The target is a nucleotidyltransferase domain-containing protein from Chromatiales.

Target sequence: MKANRCAPPDLAALAAAVRPLAGRYAWRLVVLFGSVARDGRGRDLDLAVLPRVEPDLLEQGRWWSDLDALVPGIALDLLVLGPATSPLTRFEVMREGRCLFEDTVGLFDREQDRAFFLYADTQWIRDRMRELGHGRGQD

Starting minibinder sequence: MLTEEERIAFARADAQNAKELLDSIDFTDPEEAEITTAWIKRLLRRAVRYSSGLREEADYILEELEAR

Co-folded model of the target and the binder:
């Protein structure tokens, strides 16, 4: 096909394609983030997945491979969210992300709220550390 | 908007995961090895995208992966 490779992806079609995989792998949430979510175009498609059970790295590769097969016209990057995911990373996914799948109504909204709250809380701690003076030998 | 330090931390996680996968890949299972090899390459590409300072480490991992 000679069509312009920069055409925006059809989000409804992508959401529909992701749904069987979300059921198969017990994903709770699938979020499109990055430049495609923000700008409607990009060289890579960034998907974040919040799973019910944390996968090992080999399982993440299997998930990536199945998702990549759904979008042969663009390179896919996968980010798996888990308990160790930093507040900054969660915020970057959620602040401009678009929900492709949620296993419970309102889950995406709640995860957005949580990400914003944790990020703001972390920023408050950094600002407080600056204000308390910093000649102490903490490190 | 991510600071330089935040971009490096994000990139570091991808590079570390790629290295762990390389050390644990089972080359006697060719389908899984092929998928895992492709996944390692995506992780390294994203790491370098977030921090160009990781290019040498990514190239080293890729060289080891290809030498097998």
């Amino acid at each position: 096909m000679k069509a312009n490779r920069c055409a925006p992806p059809d989000l409804a079609a992508l959401a529909a394609a992701v749904r069987p995989l979300a059921g198969r792998y017990a994903w709770r949430l699938v979020v499109l983030f990055g430049s495609v979510a923000r700008d409607g175009r990009g060289r890579d498609l960034d998907l974040a997945v919040l799973p019910r059970v944390e996968p090992d790295l080999l399982e993440q590769g299997r998930w990536w491979s199945d998702l990549d097969a759904l979008v042969p016209g663009i390179a896919l990057d996968l980010l798996v969210l888990g308990p160790a995911t930093s507040p900054l990373t969660r915020f970057e996914v959620m602040r401009e992300g678009r929900c492709l799948f949620e296993d419970t109504v309102g889950l995406f909204d709640r995860e957005q709220d949580r990400a914003f709250f944790l990020y703001a809380d972390t920023q408050w701690i950094r600002d407080r550390m600056r204000e308390l003076g910093h000649g102490r030998g903490q490190d | 908007m991510l600071t330089e330090e935040e971009r490096i931390a994000f990139a570091r996680a991808d590079a570390q995961n790629a290295k762990e996968l390389l050390d644990s890949i089972d080359f006697t299972d060719p389908e899984e090895a092929e998928i895992t090899t492709a996944w390692i390459k995506r992780l390294l590409r994203r790491a370098v995208r977030y921090s160009s300072g990781l290019r040498e480490e990514a190239d080293y991992i890729l060289e080891e992966l290809e030498a097998r």

All structures and binding changes described here are computational predictions, not experimental observations.

The first mutant, built from the starting design, carries E31D, T36M and R46Y. It is predicted to be a far weaker binder, with no reliable placement on the target. All three positions lie in the binder's second helix. Before the change, Glu31 has no steady partner, Thr36 touches target Leu58, and Arg46 rests against target Asp77 while hydrogen bonding to the backbone of Leu78. Losing that bond is a plausible cause, but the substitutions cannot be judged separately. The starting design remains the current lead.

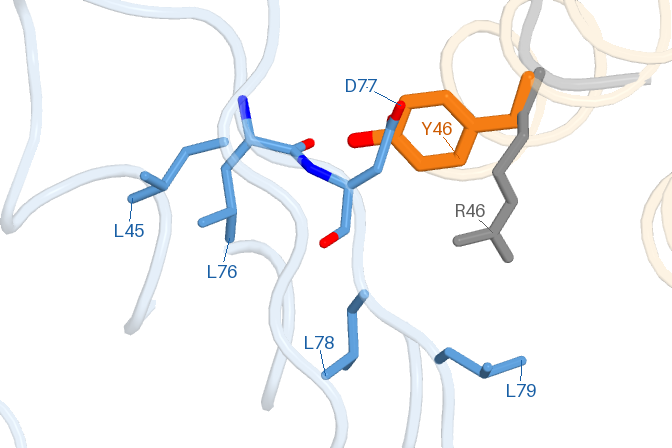
R46Y is overlaid on the earlier pose, with the old side chain in gray, the new one in orange, and target residues including Asp77, Leu78 and Leu79 in blue. Here and below, any dashes link polar atoms that lie close in one sampled model; the discussion ignores those that don't recur across predictions.

Introducing D14T and R46Q sharply lowers predicted affinity, again leaving no dependable binding mode. Binder Asp14, in the first helix, has no steady target contact, so suspicion falls on position 46. Glutamine can donate hydrogen bonds, but it lacks arginine's reach and positive charge.

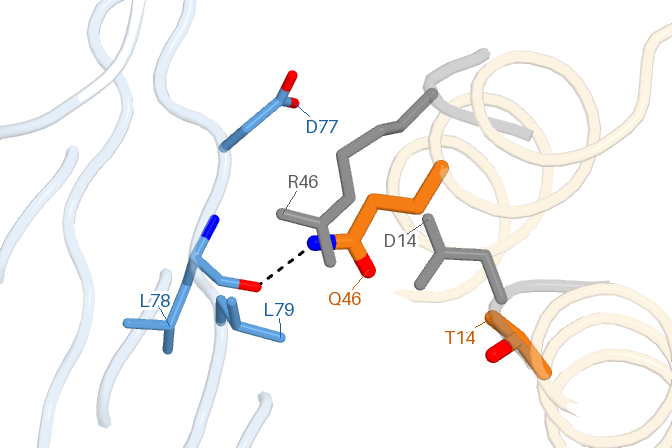
R46Q and D14T are shown with target Asp77, Leu78 and Leu79.

For the W39F mutant, computed affinity is higher than that of the current lead. Binder Trp39, in the second helix, lies against target Gln60, Gly61, Trp64 and Leu78, and phenylalanine keeps all of these but Leu78. Elsewhere, binder Glu6 gains a hydrogen bond to target Ser86, and binder Thr36 eases away from target Leu58. The smaller ring may sit more comfortably against the target helix. This mutant becomes the current lead.

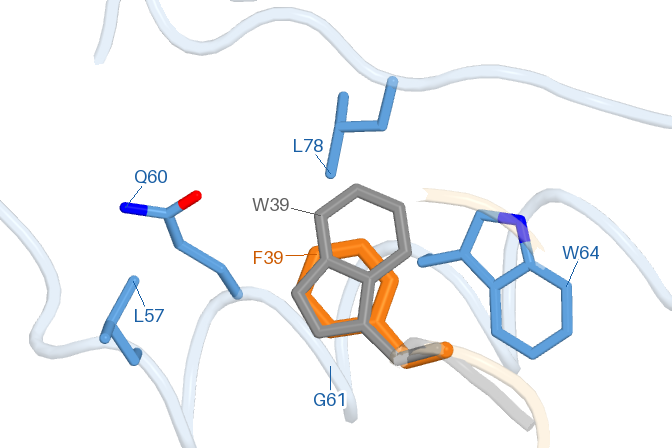
W39F is shown with target Gln60, Gly61, Trp64 and Leu78.

The binder with R46Q alone is expected to bind far less tightly than the current lead. It has no convincing docked position, and this time a single substitution is responsible. The likely loss is arginine's ability to reach the backbone of target Leu78 while holding a positive charge beside Asp77.

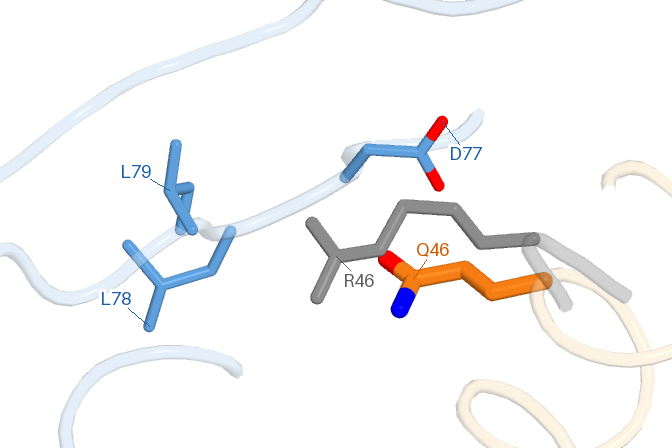
R46Q is shown with target Asp77, Leu78 and Leu79.

Built from the current lead, the R42I mutant is predicted to be much the weaker binder. Arg42, in the second helix, forms salt bridges with target Asp44 and Asp77, leans on Trp64 and hydrogen bonds to the backbone of Leu76. With isoleucine, no trustworthy complex emerges. Its short side chain, branched close to the backbone, may give up the polar contacts without covering Trp64 in return.

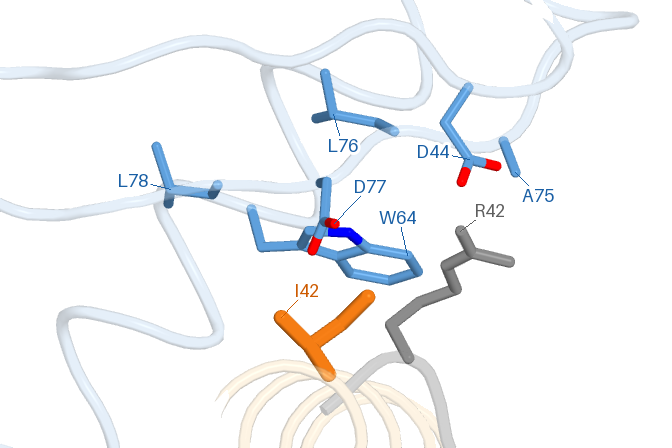
R42I is shown with target Asp44, Trp64, Leu76 and Asp77.

Introducing R46I greatly reduces modelled affinity, and the binder's placement becomes uncertain. Isoleucine's side chain can neither hydrogen bond to the backbone of target Leu78 nor complement the charge of Asp77. A hydrophobic residue thus appears no more able to replace Arg46 than a neutral polar one.

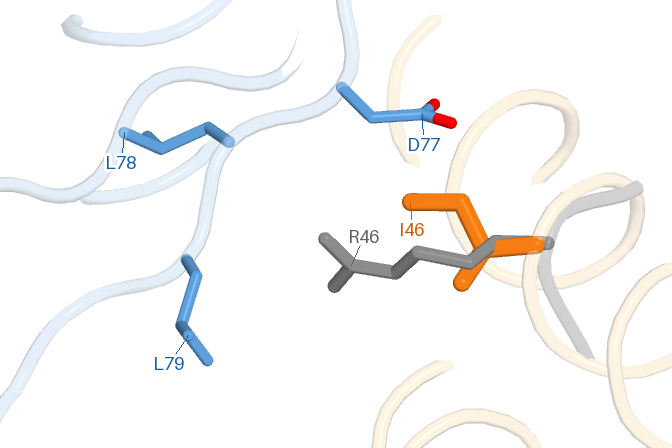
R46I is overlaid on the earlier pose beside target Asp77, Leu78 and Leu79.

With F39Q, predicted affinity is far lower than the current lead's. The binder loses the ring that covers target Gln60, Gly61 and Trp64, and it finds no well-defined pose. Glycine leaves a shallow, open patch on a helix, which probably suits a flat aromatic ring much better than a flexible amide.

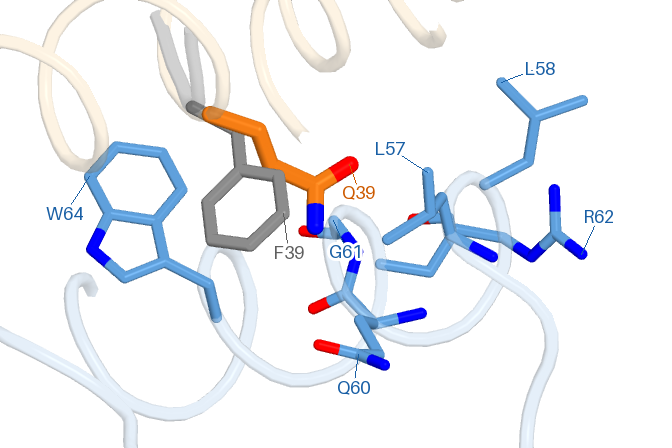
F39Q is overlaid on the earlier pose near target Gln60, Gly61 and Trp64.

The I35V mutant is expected to bind about as tightly as the current lead. At this second-helix position, valine touches target Ser65 just as isoleucine does, so the extra carbon seems to add little. The lead keeps Ile35.

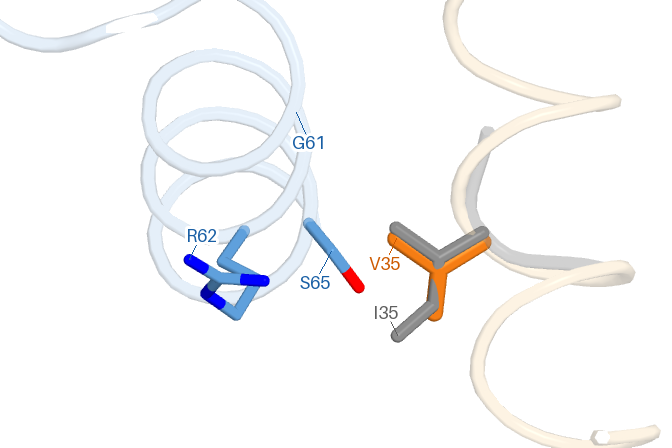
I35V is shown with target Gly61, Arg62 and Ser65.

The next mutant adds A38I to the current lead and is predicted to be a far weaker binder. Ala38, in the second helix, sits against target Trp64, whereas the isoleucine version cannot be placed with confidence. The likely reason is that this gap has no room for a bulky, branched side chain.

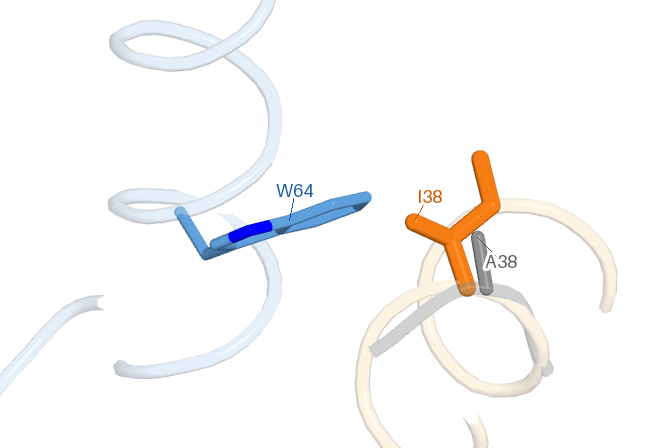
A38I is overlaid on the earlier pose next to target Trp64.

Introducing L2M and T36G raises predicted affinity. In the binder's N-terminal loop, Leu2 only grazes target Leu88 and Thr89, while methionine settles against Leu88 and Glu92. Gly36, like the threonine before it, hardly reaches target Leu58.

Other contacts rearrange. Binder Glu6 trades its hydrogen bond to target Ser86 for a salt bridge with Arg126, binder Glu32 leaves its salt bridge with target Arg62 to lie against Leu58, and binder Ile35 moves from target Ser65 to Gly61. Either substitution could supply the gain, and both pass into the current lead.

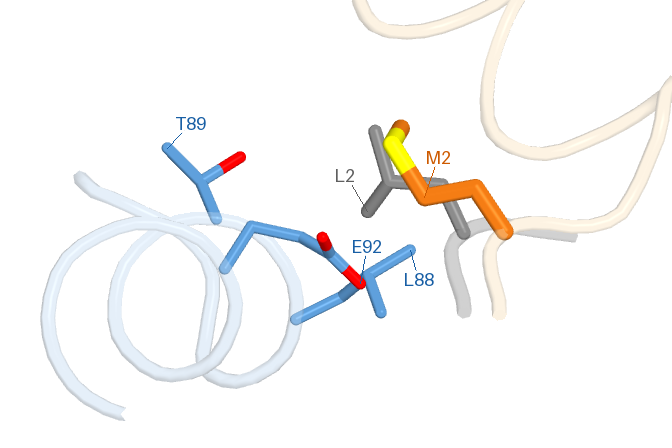
L2M is shown with target Leu88, Thr89 and Glu92.

For the mutant combining T37S, F39Y and R42F, computed affinity is higher than the current lead's. Binder position 37 makes no steady contact before or after. Tyr39 keeps the ring contacts and adds a hydrogen bond to target Gln60. Phe42 gives up arginine's polar bonds and lies against target Trp64 and Asp77, while binder Arg46 now forms a salt bridge with that aspartate. Binder Glu6 and Ala38 lose their contacts with target Leu88 and Trp64, respectively.

A broad ring at position 42 may cover Trp64 in a way isoleucine cannot, although its contribution is not isolated. All three substitutions are carried forward.

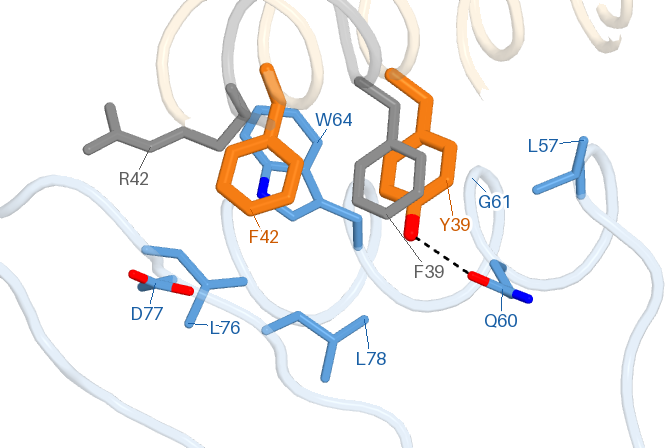
R42F and F39Y are shown with target Gln60, Gly61, Trp64 and Asp77.

The binder with M1S and G36V is expected to bind less tightly than the current lead. Residue 1 hydrogen bonds to target Glu92 through its backbone, and serine preserves that bond. Val36 still only brushes target Leu58, but binder Leu21 loses its contact with that leucine, and binder Glu32 and Ile35 return to target Arg62 and Ser65. This suggests that a side chain at position 36 changes how the helices sit.

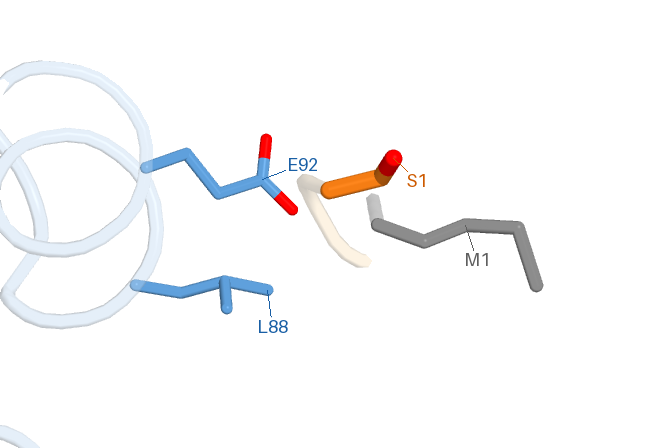
M1S is shown with target Leu88 and Glu92.

Made from the current lead, the mutant with E32Q and F42M is predicted to be neither stronger nor weaker. Gln32 keeps the contact with target Leu58, and Met42 spans target Trp64, Asp77 and Leu78. Binder Arg46 loses its salt bridge, while binder Met2, Glu6 and Ala38 pick up contacts. A long, pliable nonpolar chain seems able to stand in for the ring, but neither substitution is kept.

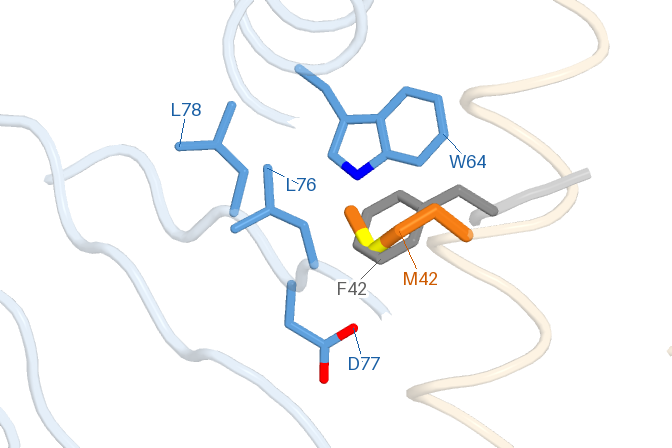
F42M is shown with target Trp64, Leu76, Asp77 and Leu78.

Introducing F10L, G36K and R45L lowers modelled affinity. In the first helix, Leu10 fails to keep phenylalanine's contact with target Leu79. Lys36 reaches target Leu58, but binder Leu21 loses its hold on that residue. Binder position 45 has no steady partner either way. The changes at 10 and 36 are both plausible causes.

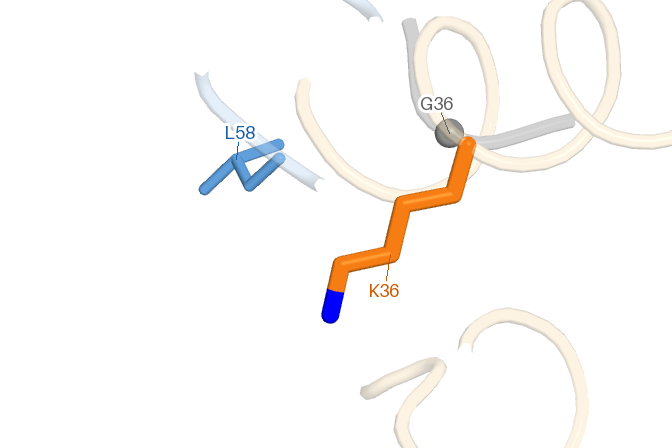
G36K is shown with target Leu58.

With E6V, L21A and F42Y together, predicted affinity is far below the current lead's. Val6 makes only glancing contact with target Leu88 and Thr89. Ala21, in the first helix, still touches target Leu57 but no longer Leu58. Tyr42 keeps the ring contacts and hydrogen bonds to the backbone of target Leu78, while binder Arg46 and Arg49 lose their salt bridges to target Asp77 and Asp44, respectively. The new bond may not repay the lost packing and charge pairing, though no single substitution can be blamed.

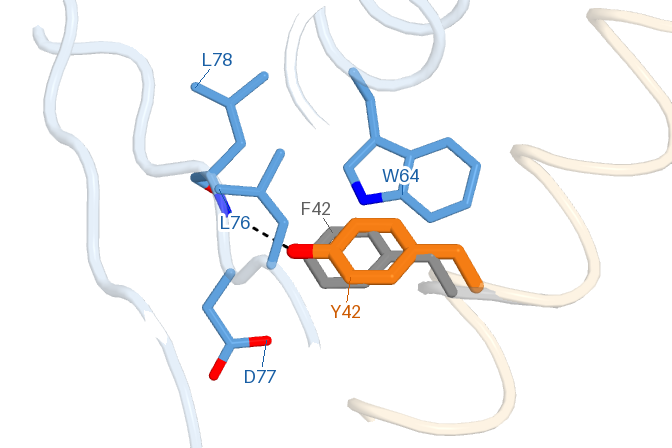
F42Y is shown with target Trp64, Leu76, Asp77 and Leu78.

The F42L mutant is expected to hold the target less firmly than the current lead. Leucine still touches target Trp64 and Asp77. Binder Arg46 loses its salt bridge, although binder Arg45 gains one with target Asp44, and binder Glu6 and Ala38 regain contacts. Since the Met42 mutant loses the same bridge at no overall cost, leucine's shorter reach or branched shape may be the better explanation.

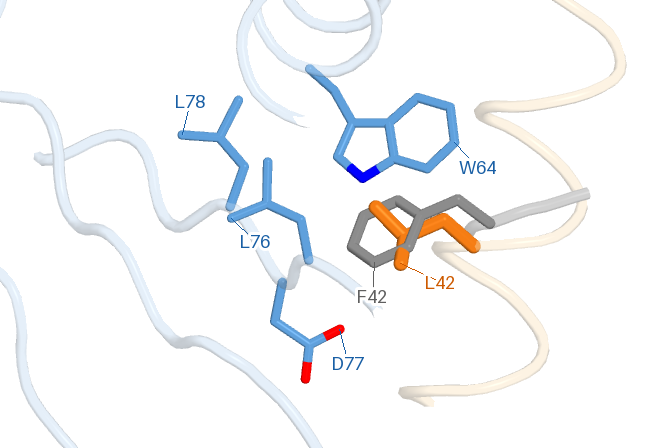
F42L is shown with target Trp64, Leu76, Asp77 and Leu78.

Another mutant places Q16D, N17D and F42K on the current lead, and it is predicted to be the weaker binder. In the first helix, position 16 stays without a steady partner, and Asp17 puts a charge against the nonpolar target Leu57, where asparagine was neutral. Lys42 touches target Trp64, bonds to the backbone of Leu76 and forms a salt bridge with Asp77, while binder Arg46 loses its own. The cost could come from partly burying Asp17, from removing the ring, or from both.

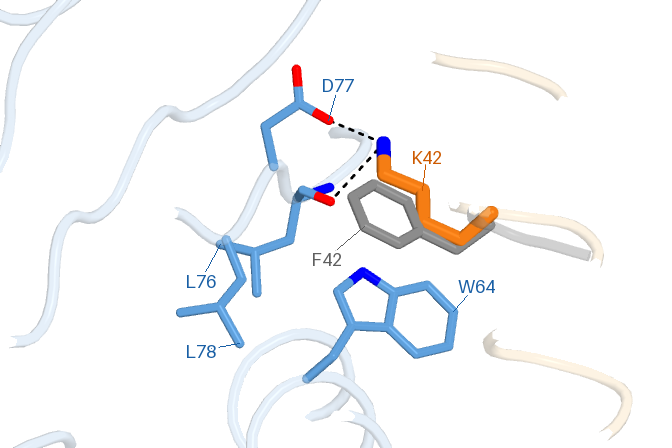
F42K is shown with target Trp64, Leu76, Asp77 and Leu78.

Introducing E20A leaves predicted affinity about the same. Glu20, in the binder's first helix, rests against target Leu57, which alanine scarcely reaches. That contact appears dispensable, and the current lead is unchanged.

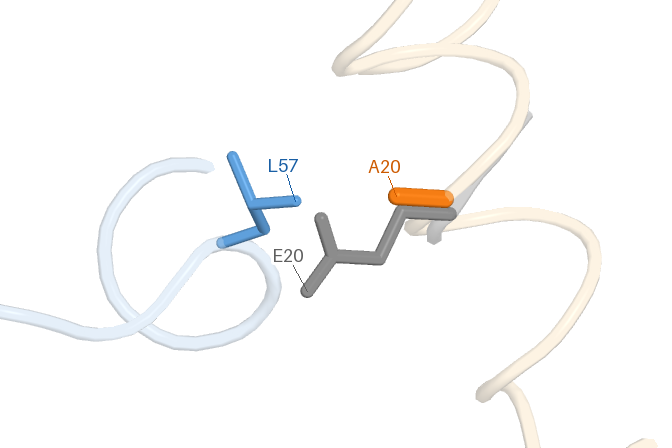
E20A is shown with target Leu57.

For the mutant with E20Q and Y39F, computed affinity is similar to the current lead's. Gln20 still touches target Leu57. Phe39 covers target Gln60, Gly61 and Trp64 without tyrosine's hydrogen bond, and binder Phe10 slips off target Leu79. Unless Gln20 compensates, the ring at 39 seems to matter much more than its hydroxyl. These substitutions are not kept.

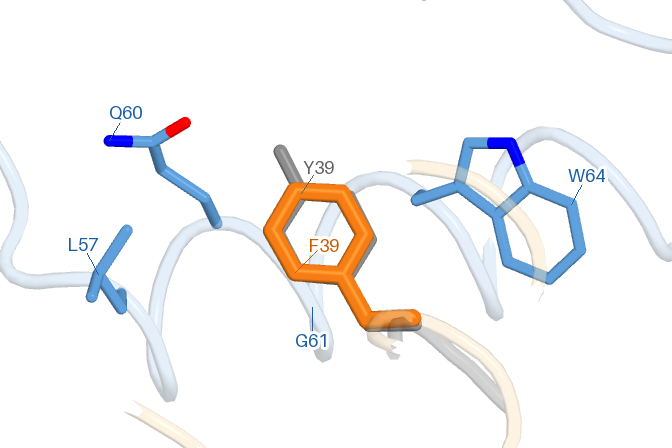
Y39F is shown with target Leu57, Gln60, Gly61 and Trp64.

The best design overall differs from the start by L2M, T36G, T37S, W39Y and R42F, and it is predicted to bind far more strongly, with a confidently modelled interface.

Final sequence: MMTEEERIAFARADAQNAKELLDSIDFTDPEEAEIGSAYIKFLLRRAVRYSSGLREEADYILEELEAR

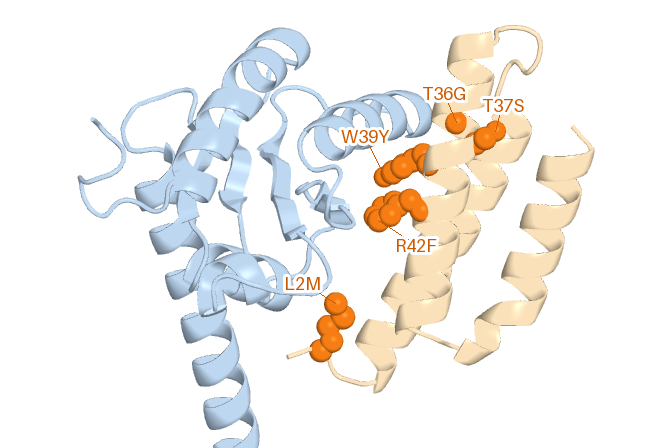
The final complex shows the target in pale blue and the binder in pale orange, with side chains that differ from the start as orange spheres.

The predictions favor a binder whose second helix carries the interface through positions 39, 42 and 46. Position 39 does best with phenylalanine or tyrosine over target Gln60, Gly61 and Trp64. Position 42 suits phenylalanine against target Trp64 and Asp77, with methionine a possible alternative. Position 46 calls for arginine, which engages target Asp77 and the backbone of Leu78. Nearby, binder Arg49 pairs with target Asp44 and Asp77, though it is never varied.

Around this core, the predictions favor a small residue at 38. They also lean toward glycine at 36 and a leucine at 21 that reaches target Leu57 and Leu58, although that evidence comes only from combined substitutions. Binder position 20 is tolerant, and 35 accepts valine as well as isoleucine. The changes to avoid are replacing Arg46, removing the ring at 39, crowding position 38, and putting a branched aliphatic side chain at 42.